# Fitting a helical minibinder to a Fibrobacter DUF4303 protein

A surface crowded with carboxylates is difficult to bind, because each one that gets covered must be compensated for the water it loses. The site on this DUF4303 domain-containing protein from Fibrobacter posed that problem: its helices were rich in aspartate and glutamate, and the adjoining loops mixed further acids with aromatic rings.

Target sequence: MKMDIFNEVSLRGRVAYAILCAEKYFTVVYPDRDWKIIFEICWRFTDDSMYLDAWADSMCDILPECLLEFDGYNRPDGPYEYITEEQYTTIKNLYAGIKDDVNVILKAIRDMEEEYAYTVIEEYGKGSIETLSSIVKMLEEKNIALPDPQLVAFSKFSEEDGWGKAFDGTKLSMVLKG

Starting binder, 78 residues: MSRKVLEHKALKELRKKYAKIMVEEAKKKGDLEAAKKIKKGNQASDLPELAKENAKERDKIKAAIKEELEEILKELTQ

This is the structural model for those sequences.
């Protein structure tokens, strides 16, 4: 897919599209799993329900490379800040037998925000589009149908210094829609 | 503690340093509401010039944190 269609889409819209890609990928590649707990956290980025630092830290808590690093909810430097012990157990079981692809995709989503935190999004945010392109390529390599980019076209890069206006991304979600 | 987990901790400290810089600048201008909004929303619309300055310094701050982490890891593996 040509990525220049995202030049006019806000960072919030680009992250929303990355989340839609992740939902497609995880449900196709790991079809017998309930991914709701992961995407509930991911989608909080879009609606301003959390401070962005809190969202970024919650994404870090659920990354396989972070969550699976220690055996147990009570790590040497303290429990996870943004998930309960019940959520930790659920997510640990959810991650049984996954490959590195889950970590790569979730980390890319978190990184799209981290690149611009407390700075200006310059040059239409080229880095976020490159990161989004890497996720899109993962779907294409597995012949997974891409989400329609028009689903996020309403969120304009011209809004809120490139960040876009807040919106309820759960209404776009294929996993959380209900 | 693995290198990946230590790197995530360093990035968390970077965000704290950036937030502190923007909050202090808003306070110098006497705009306490902008200081609260910056941390809450992570949007720089009220302080666009400071956000641009932070973009110039971002790589320097991240490089300094990464260099410090390399020294810590070197000490731990010796």
């Amino acid at each position: 897919m040509k990525m220049d269609i995202f030049n006019e889409v806000s960072l919030r819209g680009r992250v929303a599209y990355a989340i839609l890609c992740a939902e497609k990928y995880f449900t196709v590649v790991y079809p017998d799993r309930d991914w709701k707990i992961i995407f509930e956290i991911c989608w909080r980025f879009t609606d301003d329900s959390m401070y962005l630092d809190a969202w970024a830290d919650s994404m870090c808590d659920i990354l396989p490379e972070c969550l699976l690093e220690f055996d147990g909810y009570n790590r040497p430097d303290g429990p996870y800040e943004y998930i309960t012990e019940e959520q930790y157990t659920t997510i640990k079981n959810l991650y049984a037998g996954i490959k590195d692809d889950v970590n790569v995709i979730l980390k890319a989503i978190r990184d799209m925000e981290e690149e611009y935190a407390y700075t200006v999004i310059e040059e239409y945010g080229k880095g976020s589009i490159e990161t989004l392109s890497s996720i899109v390529k993962m779907l294409e390599e597995k012949n997974i149908a891409l989400p329609d980019p028009q689903l996020v076209a309403f969120s304009k890069f011209s809004e809120e210094d490139g960040w876009g206006k807040a919106f309820d991304g759960t209404k776009l979600s294929m996993v959380l829609k209900g | 503690m693995s290198r990946k987990v230590l790197e995530h901790k360093a990035l968390k400290e970077l965000r704290k340093k950036y937030a502190k810089i923007m909050v202090e600048e808003a306070k110098k201008k006497g705009d306490l509401e902008a200081a609260k909004k910056i941390k809450k929303g992570n949007q720089a619309s009220d302080l666009p010039e400071l956000a641009k300055e932070n973009a110039k310094e971002r790589d320097k701050i991240k490089a300094a944190i990464k260099e410090e982490l390399e020294e810590i890891l070197k000490e731990l593996t010796q």

All structures and binding effects described here came from prediction, not from measurement. At each step, a script made one or more replacements in the baseline, the best binder found up to that point.

## 1. Arginine 15 to proline and arginine 58 to glutamate

Binder Arg15, in helix 1, formed salt bridges with target Asp53 and Glu113, while binder Arg58, in helix 3, hydrogen-bonded to the backbone of target Glu115. With both replaced, predicted binding was greatly reduced, and the starting design was kept.

The variant could not be placed reliably on the target. Proline probably disrupted the helix, and glutamate may have been repelled by the acidic surface, but their effects could not be separated.

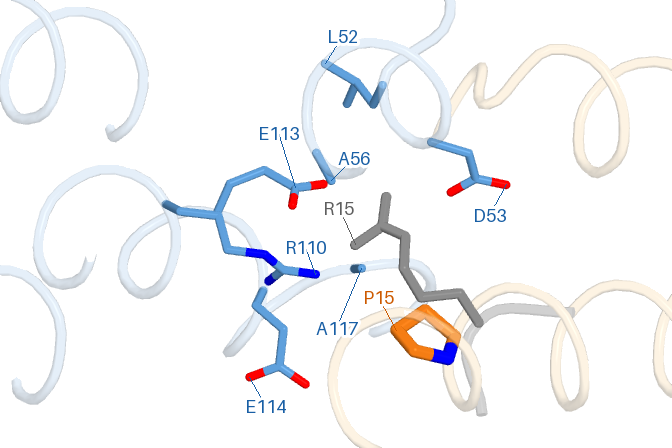
Arginine 15 to proline, overlaid on the earlier pose, with the old side chain gray, the new one orange and target residues, including Asp53 and Glu113, blue. These views use one predicted model apiece and draw its polar contacts as dashes; only those that persist from model to model count as bonds in the text.

## 2. Alanine 19 to proline and arginine 58 to lysine

Ala19 in the binder's first helix rested against target Tyr118, and binder Arg58 touched target Glu115. The double replacement came out far behind in the prediction and was dropped.

No dependable complex emerged. Since lysine preserved the positive charge, the helical proline was the more obvious suspect, although losing arginine may also have mattered.

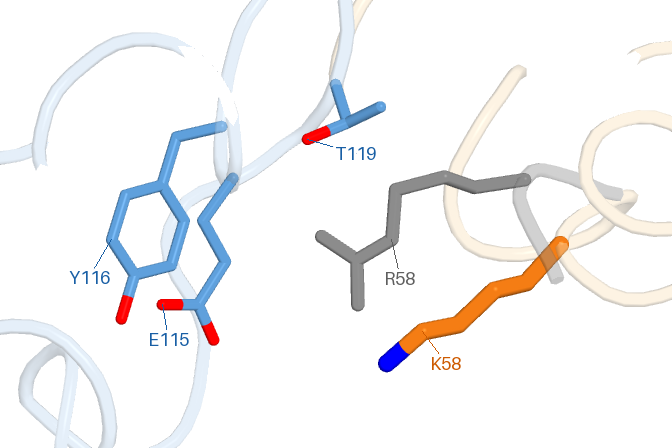
Arginine 58 to lysine, superimposed on the earlier pose beside target Glu115, Tyr116 and Thr119.

## 3. Asparagine 42 to alanine

Asn42, in the binder loop after helix 2, lay against target Leu52, Ala117 and Tyr118, and hydrogen-bonded to the target's Glu113 and Tyr118 backbone. Predicted affinity decreased with alanine, so asparagine stayed.

The binding arrangement became uncertain, suggesting that the amide helped locate the loop in this design.

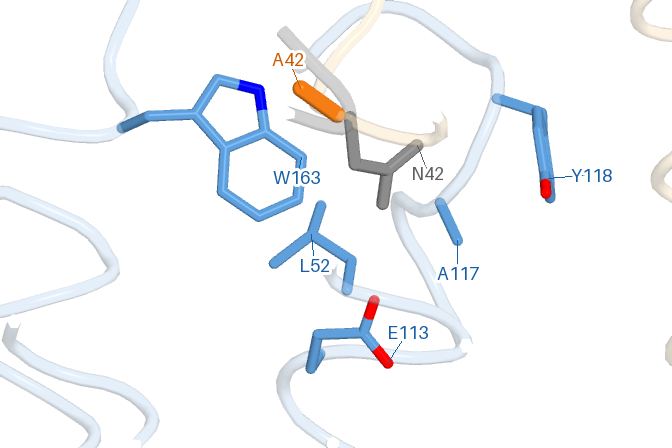
Asparagine 42 to alanine among target Leu52, Glu113, Ala117 and Tyr118.

## 4. Tyrosine 18 to phenylalanine

The ring of binder Tyr18, in helix 1, met target Tyr118. Removing its hydroxyl improved predicted binding, and this variant became the baseline.

Phe18 kept the aromatic contact. Elsewhere, binder His8 gained a hydrogen bond to target Arg110, and binder Arg15 no longer sat close to that like charge. A small resettling of the helix may have supplied the benefit.

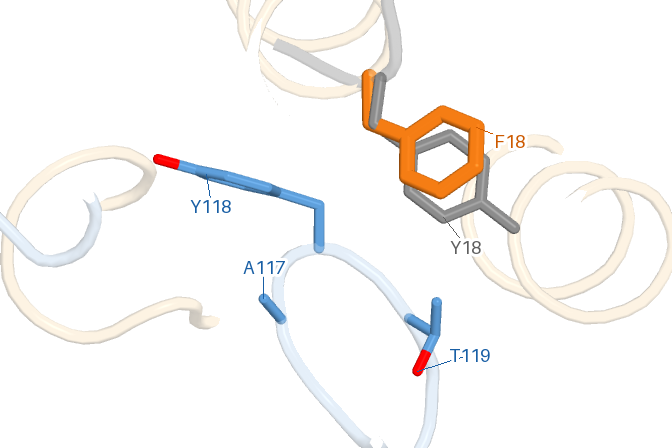
Tyrosine 18 to phenylalanine beside target Ala117, Tyr118 and Thr119.

## 5. Asparagine 42 to alanine

In the Phe18 baseline, binder Asn42 touched target Leu52 and Ala117 and made hydrogen bonds with target Trp163 and the backbone of Tyr116 and Tyr118. Predicted binding was much weaker after the replacement, which was discarded.

Once more the binder found no convincing position, consistent with a loop that still depended on the amide.

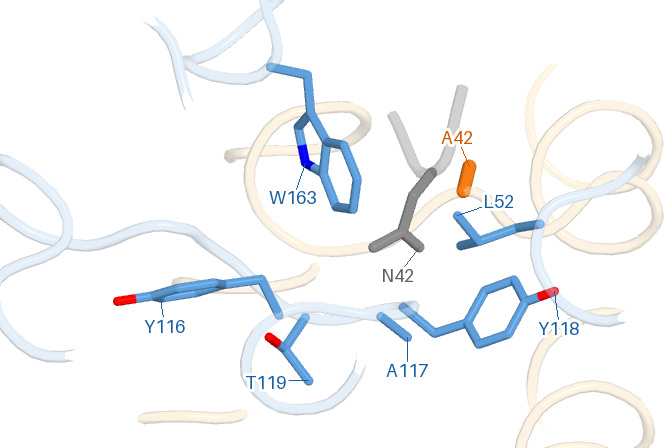
Asparagine 42 to alanine, laid over the earlier pose near target Tyr116, Tyr118 and Trp163.

## 6. Alanine 19 to lysine and glycine 41 to tyrosine

Binder Ala19 contacted target Tyr118, whereas Gly41, at the end of binder helix 2, only grazed target Trp163. Together the replacements came out ahead in the prediction, and both were carried forward.

Lys19 formed a salt bridge with target Asp53 while lying against Tyr118, and Tyr41 hydrogen-bonded to target Asp48. Binder Lys40 gained a salt bridge to the same Asp48 and took over from binder Lys39 a backbone hydrogen bond with target Leu52. Better pairing with the acids probably helped, though neither replacement could be credited alone.

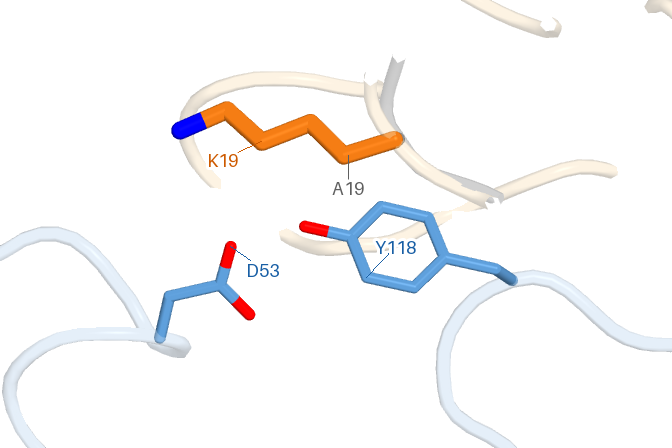
Alanine 19 to lysine with target Asp53 and Tyr118.

## 7. Lysine 39 to tyrosine

Binder Lys39, in helix 2, made only glancing contact with target Tyr51. Predicted binding was essentially unchanged by tyrosine, and the baseline stood.

The new ring settled against target Tyr51, but binder Lys40 lost its packing with target Asp48. Gain and loss may have cancelled.

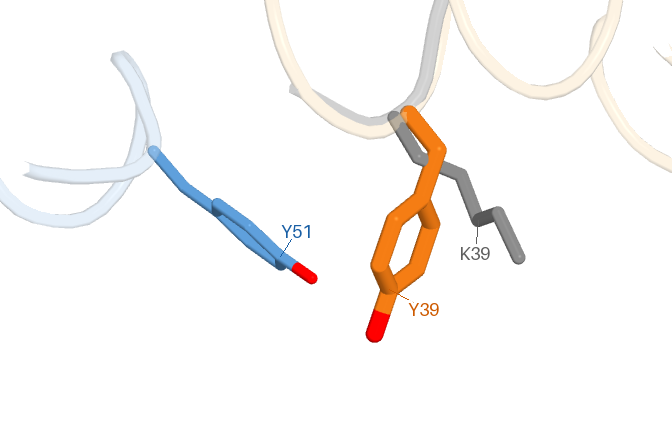
Lysine 39 to tyrosine next to target Tyr51.

## 8. Lysine 12 to glutamate

From helix 1, binder Lys12 lay against target Asp57 and formed a salt bridge with target Glu81. Reversing its charge reduced predicted binding, so lysine was retained.

Glu12 lost the bridge and put a carboxylate beside target Asp57, making repulsion a likely cause. The hydrogen bond from binder His8 to target Arg110 also disappeared.

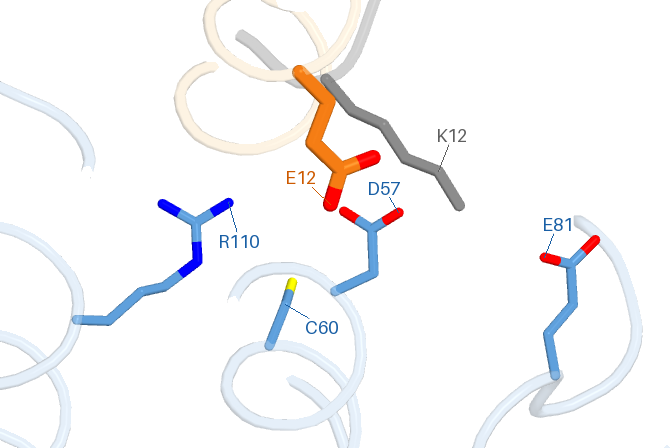
Lysine 12 to glutamate near target Asp57, Cys60, Glu81 and Arg110.

## 9. Alanine 51 to proline

Binder Ala51, in helix 3, sat against target Thr119. Predicted affinity decreased sharply with proline, and the replacement was rejected.

No reliable bound structure was obtained. Proline lacks a backbone NH and adds a rigid ring, so it may have distorted the helix or crowded the contact.

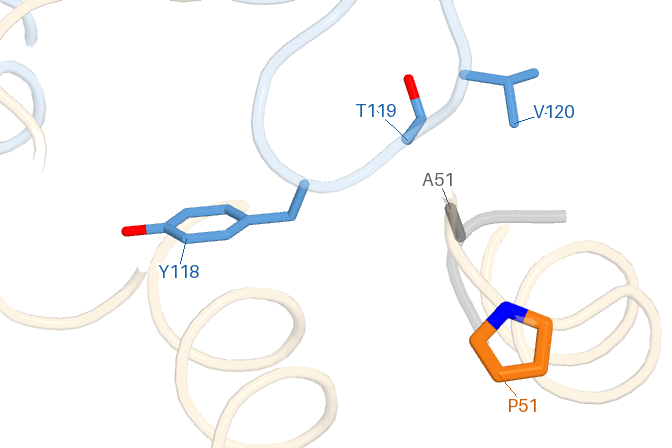
Alanine 51 to proline, overlaid on the earlier pose by target Tyr118, Thr119 and Val120.

## 10. Asparagine 42 to alanine

With Lys19 and Tyr41 in the binder, its Asn42 hydrogen-bonded to target Asp53, Glu113 and Tyr118. This time predicted binding was stronger with alanine, which entered the baseline.

Ala42 fitted against target Leu52, Ala117 and Tyr118 and preserved a backbone-to-backbone hydrogen bond with Tyr118. Only the two replacements of step 6 distinguished this background from that of step 5. Their added contacts may have secured the loop, leaving the amide more costly to bury than it was worth.

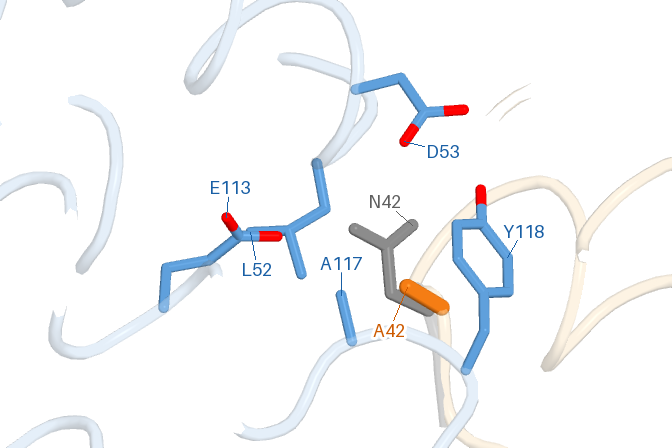
Asparagine 42 to alanine amid target Leu52, Asp53, Glu113, Ala117 and Tyr118.

## 11. Lysine 62 to arginine

In this baseline, binder Lys62 in helix 3 had no persistent partner on the target. Arginine left predicted affinity about the same and was not adopted.

Arg62 merely brushed target Asp111 and Glu114, probably too loosely to matter. A new salt bridge from binder Arg15 to target Glu114 brought no evident net benefit.

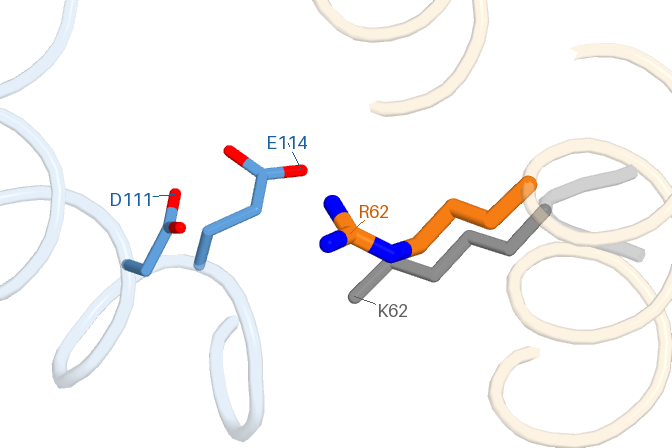
Lysine 62 to arginine near target Asp111 and Glu114.

## 12. Alanine 51 to serine

Binder Ala51 still rested on target Thr119. The serine variant fell far behind in the prediction, and alanine remained.

Its placement on the target was unresolved. Serine favors helices less than alanine does, and its hydroxyl may have been poorly accommodated at a close contact.

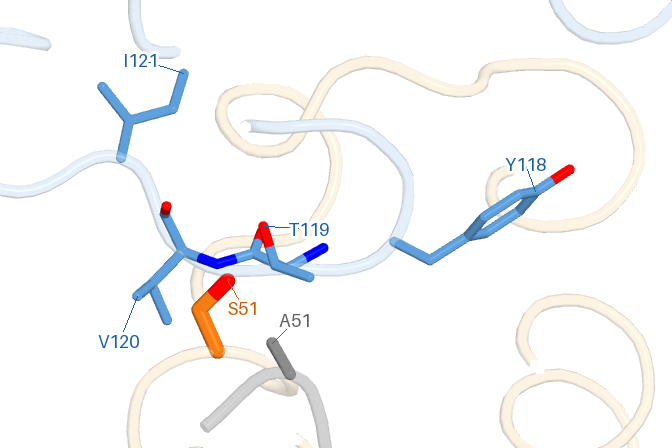
Alanine 51 to serine, superimposed on the earlier pose with target Tyr118, Thr119, Val120 and Ile121.

## 13. Lysine 19 to leucine and lysine 39 to isoleucine

Binder Lys19 paired with target Asp53 and leaned on Tyr118, while binder Lys39 scarcely reached target Tyr51. Predicted binding became far weaker, so both lysines were kept.

The model gave no trustworthy arrangement. Losing the salt bridge was a plausible cause, especially as binder position 39 had tolerated tyrosine, but a penalty from isoleucine could not be excluded.

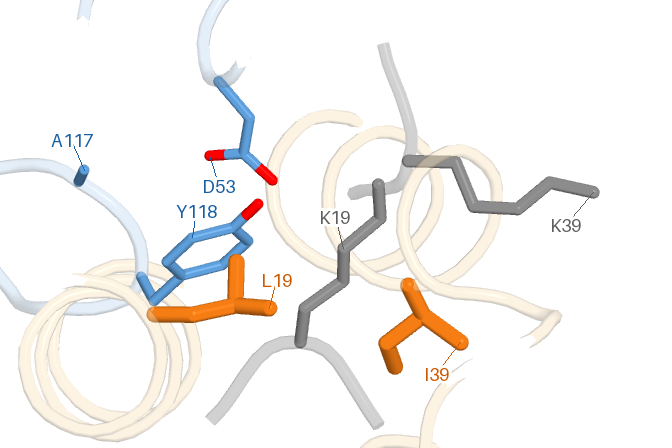
The variant with lysine 19 to leucine and lysine 39 to isoleucine, laid over the earlier pose near target Asp53, Ala117 and Tyr118.

## 14. Arginine 58 to methionine

Here binder Arg58 donated a hydrogen bond to the backbone of target Glu114. Methionine greatly reduced predicted binding and was set aside.

Met58 made no lasting contact with the target. Lacking both charge and a side-chain hydrogen-bond donor, it probably could not tether helix 3 to this acidic stretch.

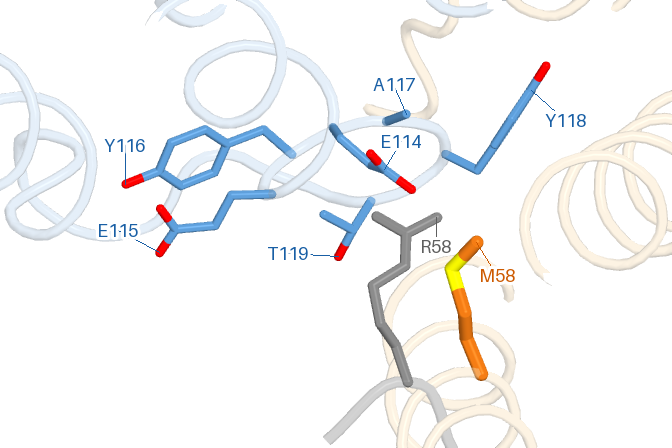
Arginine 58 to methionine alongside the target segment from Glu114 to Thr119.

## 15. Alanine 51 to valine

This replacement added two methyl groups where binder Ala51 met target Thr119. Predicted affinity decreased steeply, leaving the baseline as it was.

No well-defined complex was found. Valine, like proline and serine, is larger than alanine and less suited to a helix, so all three results suggested a snug contact dependent on helical geometry.

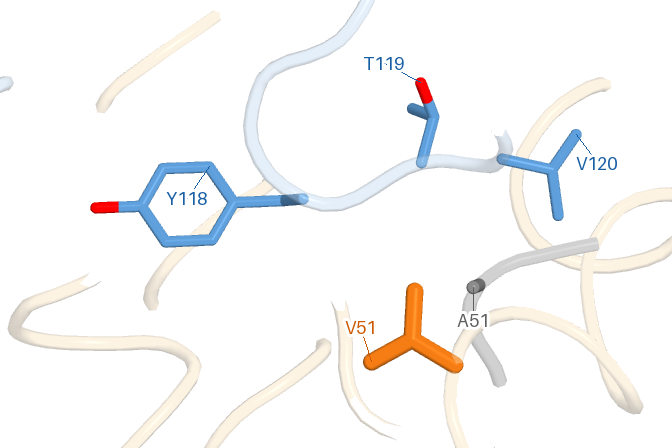
Alanine 51 to valine, overlaid on the earlier pose beside target Tyr118, Thr119 and Val120.

## 16. Asparagine 54 to phenylalanine

Binder Asn54, in helix 3, hydrogen-bonded to the backbone of target Tyr118. Predicted binding was greatly improved by phenylalanine, and the replacement was kept.

Phe54 lay against target Tyr118 and Thr119, and the buried nonpolar surface probably outweighed the lost hydrogen bond. Other contacts shifted too: binder Arg15 gained a salt bridge to target Glu113, and binder Lys39 and Ala44 met target Tyr51 and Thr119, respectively. Binder Phe18 and Ala55 lost their packing against the target loop.

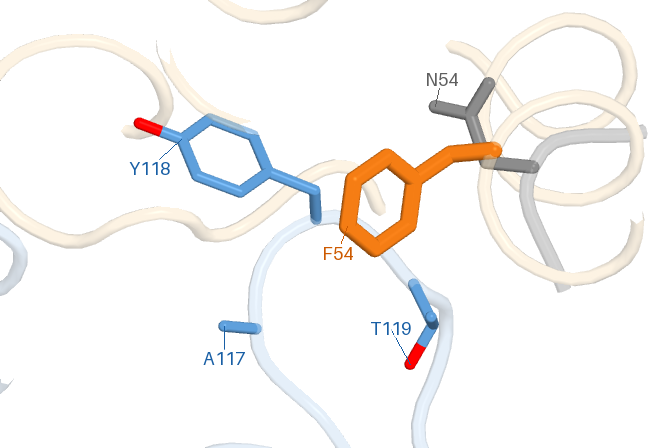
Asparagine 54 to phenylalanine with target Ala117, Tyr118 and Thr119.

## The resulting design and the preferences of the site

The best design came from step 16 and finished far ahead of the start in the prediction. It combined tyrosine 18 to phenylalanine, alanine 19 to lysine, glycine 41 to tyrosine, asparagine 42 to alanine and asparagine 54 to phenylalanine.

Final sequence: MSRKVLEHKALKELRKKFKKIMVEEAKKKGDLEAAKKIKKYAQASDLPELAKEFAKERDKIKAAIKEELEEILKELTQ

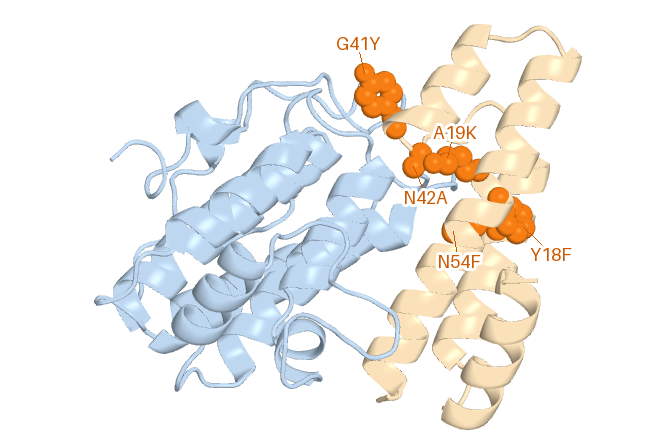
The whole final complex, with the target pale blue, the binder pale orange and side chains that differ from the start as orange spheres.

The predictions favored positive side chains along binder helix 1: Lys12 facing target Asp57 and Glu81, Arg15 facing target Asp53 and Glu113, and Lys19 sharing Asp53. In helix 2, binder Lys40 and Tyr41 gave target Asp48 a countercharge and hydrogen bonds. Of these positions, only 12 was tested alone.

Around target Tyr118 and Thr119, the predictions favored nonpolar groups of fitting size: phenylalanine at binder position 54, alanine at 51, and alanine at 42 only once Lys19 and Tyr41 were present. Phenylalanine was preferred to tyrosine at binder position 18, though its direct contact later lapsed, and arginine at 58 supplied a hydrogen bond to the target backbone. Binder positions 39 and 62 were indifferent to the single replacements tried.

Predicted binding was weaker in variants that put proline in a helix, set an acid against the target's acids, exchanged binder Lys19 or Arg58 for a nonpolar residue, or gave binder position 51 a side chain larger than alanine's.